# Nanobody mutations against a quercetin dioxygenase-like cupin protein

The target is a bacterial protein of the quercetin dioxygenase-like cupin family, possibly represented here by a single domain.

Target sequence: MTQPTIIRKHLLTATLGARQVTSVEIKEITFDSGQKAGLHLHPCPVTGYIVAGTAIMQIAGQEPLILKTGDAFYEPADTHIIEFSNYSAAEPMTFIAFYLLNGDQELIKML

Starting nanobody (VHH): EVQLVESGGGLVQAGGSLRLSCVASGIILSDEAIAWYRQPPGNERDWVATIRKTRIVYADSVKGRFTVSRDNAKNTLYLQMNSLEPEDTATYYCWDVWKNIWGQGTLVTVSS

Predicted structure:
């Protein structure tokens, strides 16, 4: 039998432009069934990965996205996020968020 | 038909002040999330501030210098801009976050 090949699956490219990033903060976040984040913005770009469950995300002015386990996502800096919630009424949803910070930026502005 | 109309732009010297207005028709501003954006010449639109209900959040670059207020009787949103800098030169827009409706913009030029 041949050795298994390393599989490199592309999930997402987040284009940051000429932005300076001085640190990355990583959080594991779990939403119980029915939990949601209200309208918010991030001063910094945020990338993430759905570890378990299913999320729904909507950037203002765009169609909602269903994010399944194994999906990556991108929330651009200073962009209104209308919806980010657990899509399931029955199971928890867990994701990892990577905050790409320049200096001492806030992580989130809630509305 | 929903419309947002900005006014109050003009030429001002650095250190000066201007007050912009955004008059809405076809919606009630107090029921919406409304944002101010600006587009500097040759650049992308930048977020300035957002009001929803009683909460107001500002971009770091304008915090402490710009103030948002709303007059519900006139269905009008205001942006008071103080301590203006040449970097504040831009076309300023108001935007209904949920309905994705933009105004036509008003030009602010800050001279040094």
């Amino acid at each position: 039998m041949t050795q298994p090949t390393i599989i490199r699956k592309h999930l997402l490219t987040a284009t940051l432009g000429a932005r300076q990033v001085t640190s990355v903060e990583i959080k594991e976040i779990t939403f119980d069934s029915g939990q949601k984040a209200g309208l918010h913005l991030h001063p910094c770009p945020v990338t993430g990965y759905i570890v378990a469950g299913t999320a729904i995300m909507q950037i203002a002015g765009q169609e909602p996205l269903i994010l399944k386990t194994g999906d990556a996502f991108y929330e651009p800096a200073d962009t209104h996020i209308i919806e980010f919630s657990n899509y399931s009424a029955a199971e928890p949803m867990t994701f990892i968020a990577f905050y790409l910070l320049n200096g001492d930026q806030e992580l989130i502005k809630m509305l | 038909e929903v419309q947002l109309v900005e006014s109050g732009g003009g030429l001002v010297q650095a250190g000066g002040s201007l007050r912009l207005s955004c008059v809405a028709s076809g919606i009630i501003l107090s029921d919406e999330a409304i944002a101010w954006y600006r587009q500097p010449p040759g650049n992308e639109r930048d977020w300035v501030a957002t009001i929803r209900k009683t909460r107001i959040v500002y971009a770091d670059s304008v915090k402490g210098r710009f103030t948002v207020s709303r007059d519900n009787a006139k269905n009008t949103l205001y942006l008071q801009m103080n301590s203006l800098e040449p970097e504040d030169t831009a076309t300023y827009y108001c935007w209904d976050v949920w309905k994705n409706i933009w105004g036509q913009g008003t030009l602010v030029t800050v001279s040094s």

The site consisted mainly of loop residues, including the target's L39, L41, A60, G61, D78, H80 and K109 to L111, together with I82 on a strand. Residues are numbered sequentially along each chain, not by an antibody convention. All structures and binding outcomes were computed, and none was measured. Each mutant was built on and compared with the baseline, the best design at that point.

## V57D/V97L

In the starting nanobody, V57 in CDR2 rested against the target's K109 and L111, and V97 in CDR3 against H80. The mutant was predicted to bind much more weakly and had no reliable pose. A charge beside L111 or a longer side chain beside H80 may have been responsible.

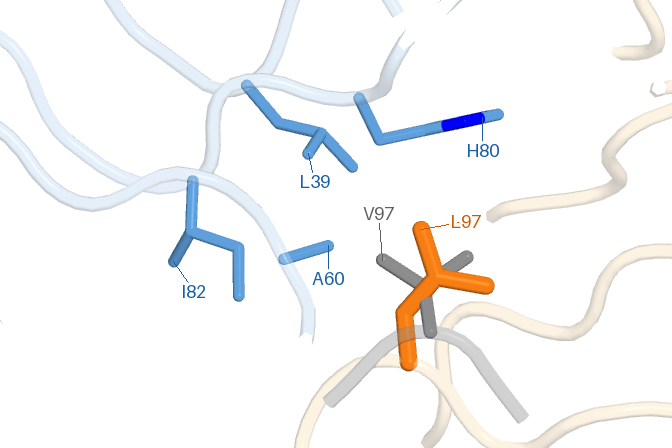
V97L is shown near target L39, A60, H80 and I82, with the old side chain gray, the new one orange and the target's residues blue. Here and below, any dashes link polar atoms that lie close in one sampled model; some don't hold up in repeat predictions, and the text doesn't count them.

## R52A/V97R

R52 in CDR2 lay against the target's L111 and hydrogen-bonded to its backbone, while V97 contacted H80. These mutations were predicted to impair binding severely, leaving the pose uncertain. Alanine probably could not reach L111, and arginine may have been too bulky for position 97.

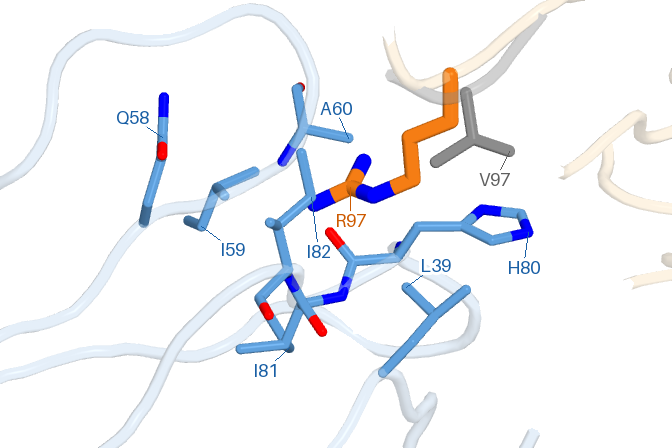
V97R is shown near target L39, A60, H80 and I82.

## V97L/N100Q

Both mutations lay in CDR3, where V97 met the target's H80 and N100 met G61. Predicted binding was far weaker, and the complex could not be modelled with confidence. Each side chain grew by one carbon, perhaps crowding a close fit.

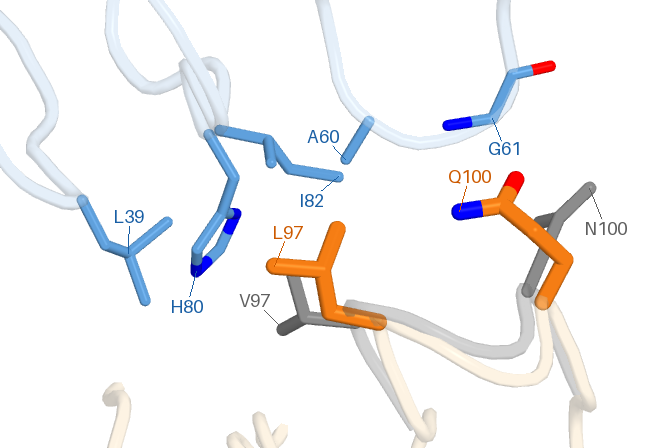
V97L/N100Q is shown with target A60, G61 and H80.

## T50I/V97I

T50 in CDR2 hydrogen-bonded to the target's H80 and touched L111, and V97 also flanked H80. The pair was predicted to impair binding greatly. No dependable pose emerged, possibly because isoleucine added bulk at both positions and removed the T50 hydroxyl.

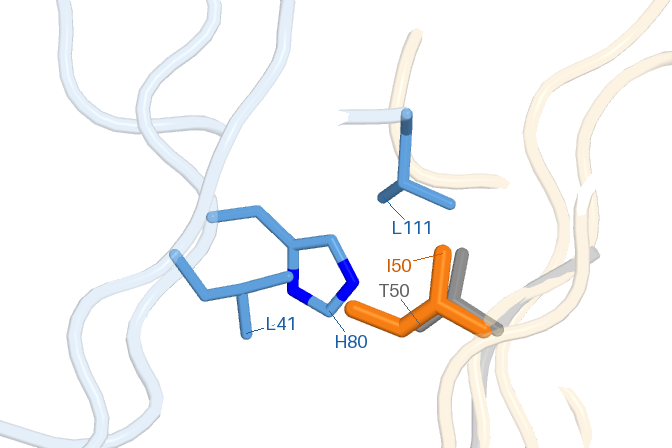
T50I is shown with target L41, H80 and L111.

## W98L/N100M

In CDR3, W98 covered the target's L39 and I82, and N100 lay against G61. This mutant was predicted to bind far more weakly, with no well-defined placement. Losing the aromatic surface or the short polar amide could each have contributed.

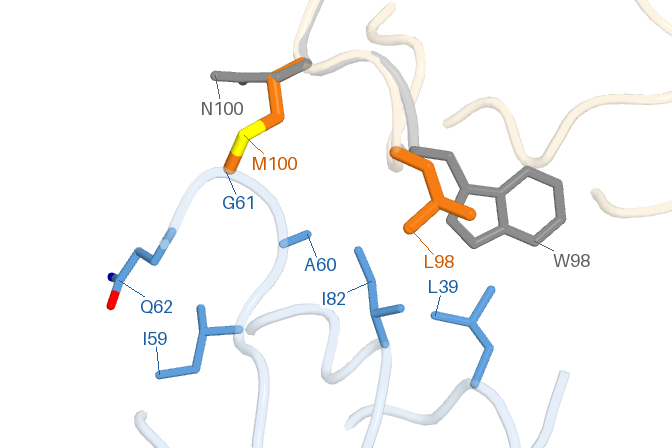
W98L/N100M is shown with target L39, G61 and I82.

## R55Y/V97T

R55 in CDR2 contacted the target's L111, and V97 contacted H80. The mutations were predicted to impair binding substantially. The nanobody adopted a different pose, with Y55 against the target's I82 and T97 against I56. Threonine resembles valine in shape, so its polarity may have mattered, as may the ring introduced at 55.

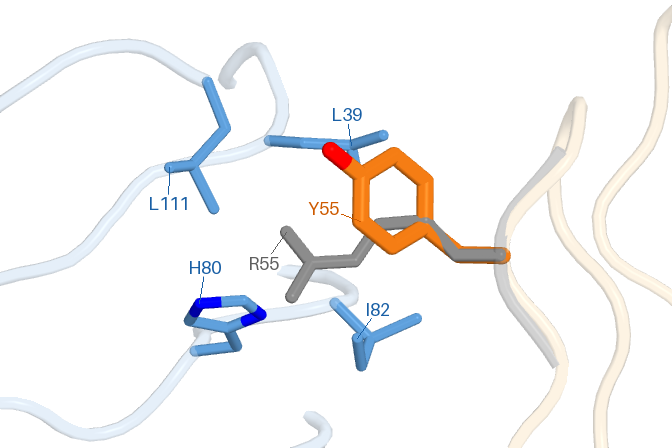
R55Y is shown with target L39, H80, I82 and L111.

## T50Y/N100T

T50 supplied a hydrogen bond to the target's H80, and N100 touched G61. Much weaker binding was predicted, and the pose was unresolved. Tyrosine retains a hydroxyl but carries it on a large ring, which probably could not substitute for threonine beside H80.

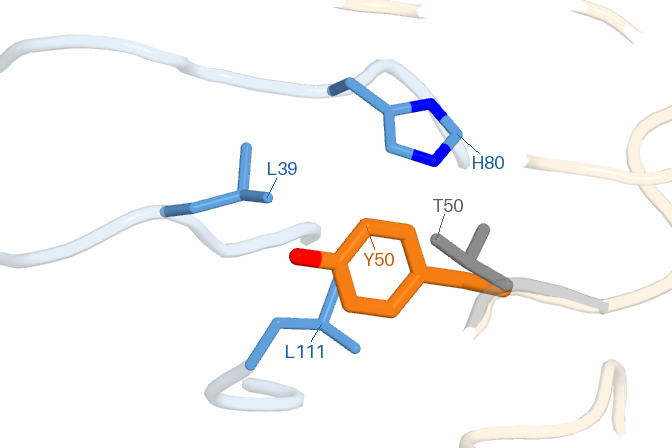
T50Y is shown with target L39, H80 and L111.

## R52Y/Y58D

In CDR2, R52 contacted the target's L111, and the backbone of Y58 hydrogen-bonded to K109. The mutant was predicted to bind more tightly and became the baseline. Y52 gave up the hydrogen bond to L111 but packed against both L39 and L111, while D58 kept the backbone bond. An aromatic ring plausibly suited the two leucines, although the mutations were not separated here.

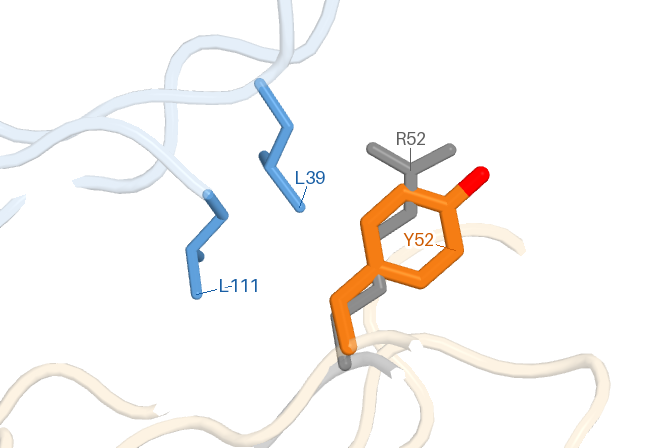
R52Y is shown with target L39 and L111.

## Y52R/D58N

Y52 bridged the target's L39 and L111, and D58 bonded to K109 through its backbone. Restoring arginine and neutralizing the aspartate was predicted to impair binding. R52 regained its bond to L111 but lost L39, and N58 only grazed K109. The nanobody's R55 gained a hydrogen bond to the target's M110 backbone, whereas T50 stopped packing against H80. The losses apparently outweighed the new bonds.

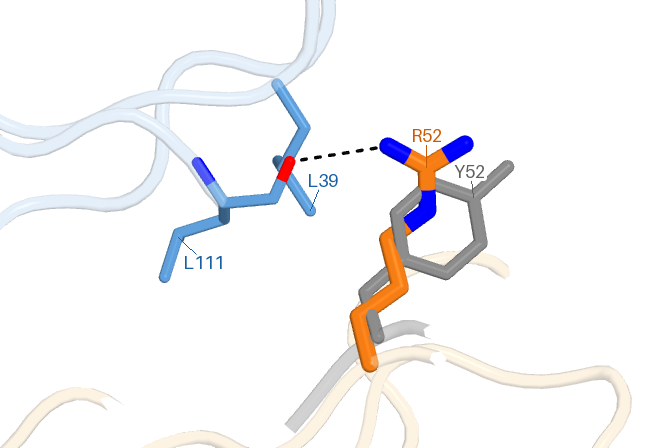
Y52R is shown with target L39 and L111.

## A35L/V97I

A35 in CDR1 only brushed the target's H80, against which V97 packed. Enlarging both was predicted to impair binding severely. L35 now pressed on H80, I97 reached L39, A60 and H80, and the nanobody's W95 gained G61. However, W95 and framework Y37 both lost H80, including the Y37 hydrogen bond. The added bulk seemed to displace the histidine's existing partners.

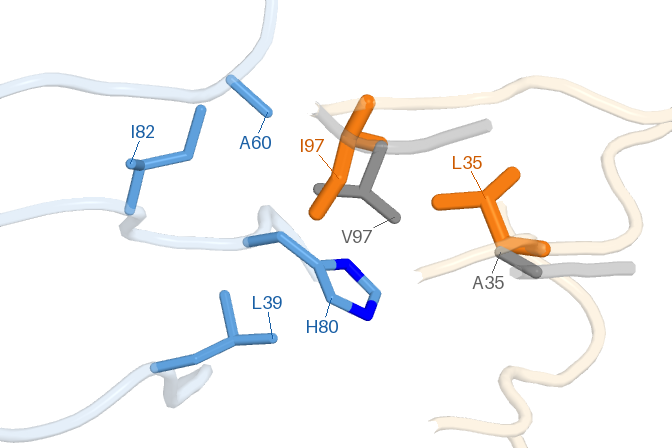
A35L/V97I is shown with target L39, A60, H80 and I82.

## D58Y/W98Y

D58 held the backbone bond to the target's K109, and W98 lay against L39 and I82. These mutations were predicted to improve binding, and the mutant became the baseline, retaining Y52. The restored Y58 kept the bond, Y98 contacted I82 alone, and R55 gained a hydrogen bond to the target's M110 backbone. The smaller ring may have let the nanobody settle more favorably, but neither mutation was isolated.

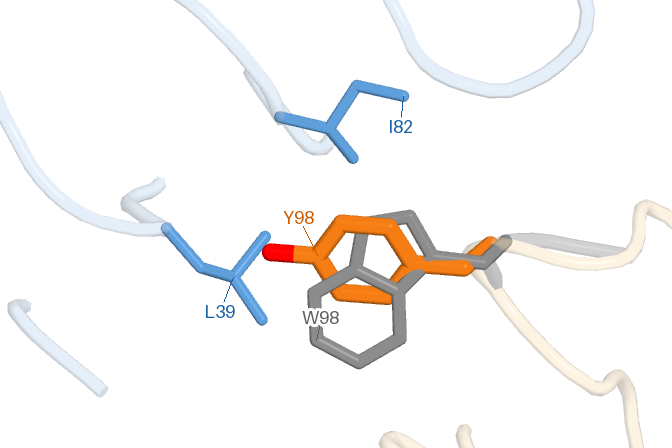
W98Y is shown with target L39 and I82.

## Y52E/Y98L

Y52 contacted the target's L39 and L111, and Y98 contacted I82. The mutant was predicted to bind much more weakly. L98 still reached I82, but E52 scarcely met either leucine, suggesting that a carboxylate was poorly matched to this nonpolar patch.

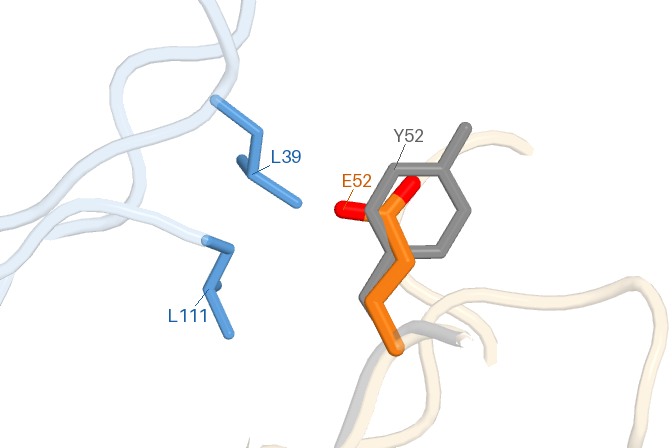
Y52E is shown with target L39 and L111.

## A59E/V97H

A59 in CDR2 made only marginal contact with the target's K109, and V97 adjoined H80. The pair was predicted to impair binding greatly and gave no trustworthy pose. Any attraction between glutamate and K109 was apparently insufficient, and histidine may have crowded H80.

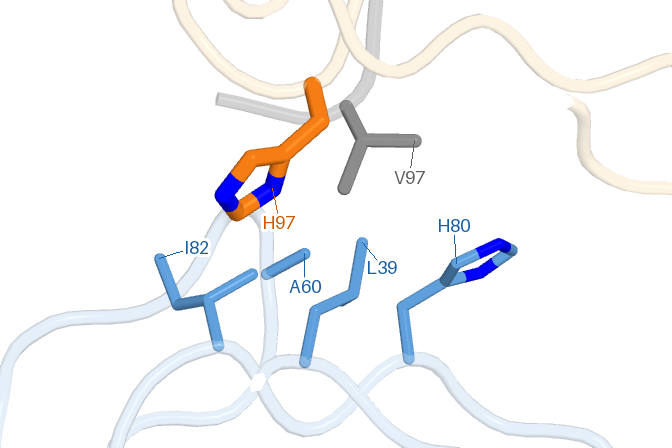
V97H is shown with target L39, A60, H80 and I82.

## V97T/Y98N

These CDR3 neighbors touched the target's H80 and I82, respectively. Predicted binding became far weaker, and no pose could be assigned with confidence. Both replacements reduced the nonpolar surface that the loop could offer, a likely cause.

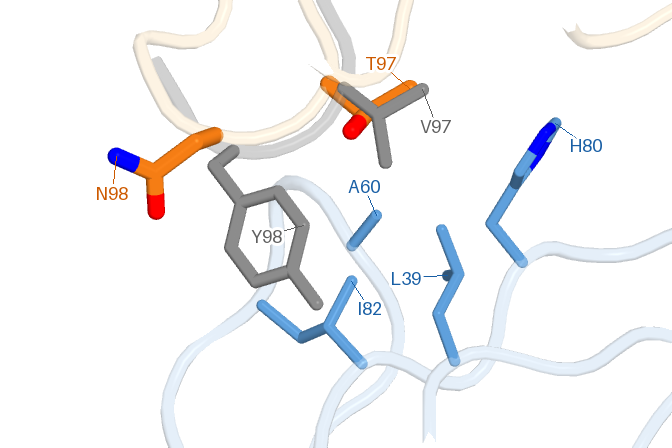
V97T/Y98N is shown with target L39, A60, H80 and I82.

## Y58Q/Y98W

Y58 bonded through its backbone to the target's K109, and Y98 rested on I82. This mutant was predicted to bind more weakly. Q58 and W98 preserved both interactions, so the contacts did not explain the decline. The result was consistent with a preference for tyrosine at either position.

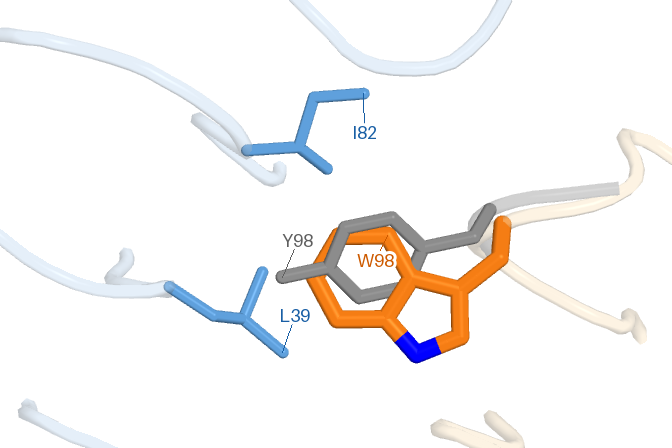
Y98W is shown with target L39 and I82.

## T50V/Y58S

T50 hydrogen-bonded to the target's H80, and the Y58 backbone to K109. The mutations were predicted to impair binding sharply, with no reliable pose. Valine matches threonine in size but lacks its hydroxyl, pointing to the H80 bond, although S58 may also have contributed.

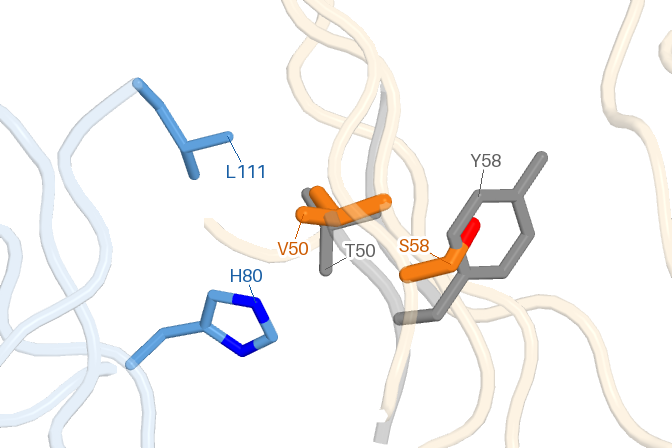
T50V/Y58S is shown with target H80 and L111.

## Y52F/R55V

Y52 spanned the target's L39 and L111, while R55 touched L111 and bonded to the M110 backbone. Far weaker binding was predicted. The pose shifted, F52 only skimmed L39, and V55 made no consistent target contact. Losing the long arginine may have released the end of the target chain, but a role for the tyrosine hydroxyl could not be excluded.

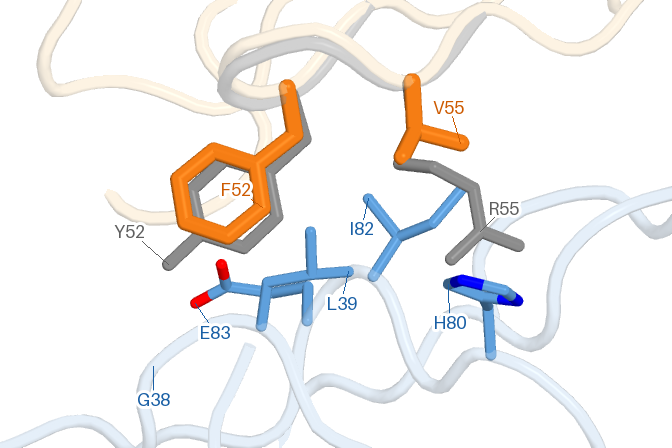
Y52F/R55V is shown with target L39, H80 and I82.

## Final design and target preferences

The best design carried R52Y/W98Y relative to the start. It was predicted to bind more tightly than the starting nanobody, with a confidently modelled interface.

Final sequence: EVQLVESGGGLVQAGGSLRLSCVASGIILSDEAIAWYRQPPGNERDWVATIYKTRIVYADSVKGRFTVSRDNAKNTLYLQMNSLEPEDTATYYCWDVYKNIWGQGTLVTVSS

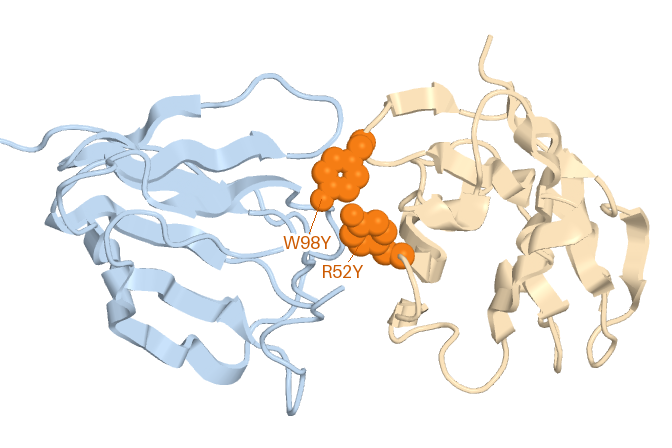
The whole final complex is shown with the target pale blue, the nanobody pale orange and the R52Y/W98Y side chains as orange spheres.

Because mutations came in pairs, individual preferences remain inferences. The predictions favored a close fit around the target's H80, with hydrogen bonds from the nanobody's Y37 and T50 and packing from W47, W95 and V97. Every mutant that altered T50 or V97 was predicted to bind far more weakly, arguing for a small hydroxyl-bearing residue at 50 and a compact nonpolar one at 97.

Elsewhere, the predictions favored tyrosine at 52 against the target's L39 and L111, tyrosine at 98 against I82, and the short N100 beside G61. Along the target's K109 to L111, they favored keeping the nanobody's long R55, nonpolar V57, Y58 with its backbone bond, and D60, which formed a salt bridge with K109. They argued against added bulk around H80, acidic side chains facing the leucines, and nonaromatic residues at 98.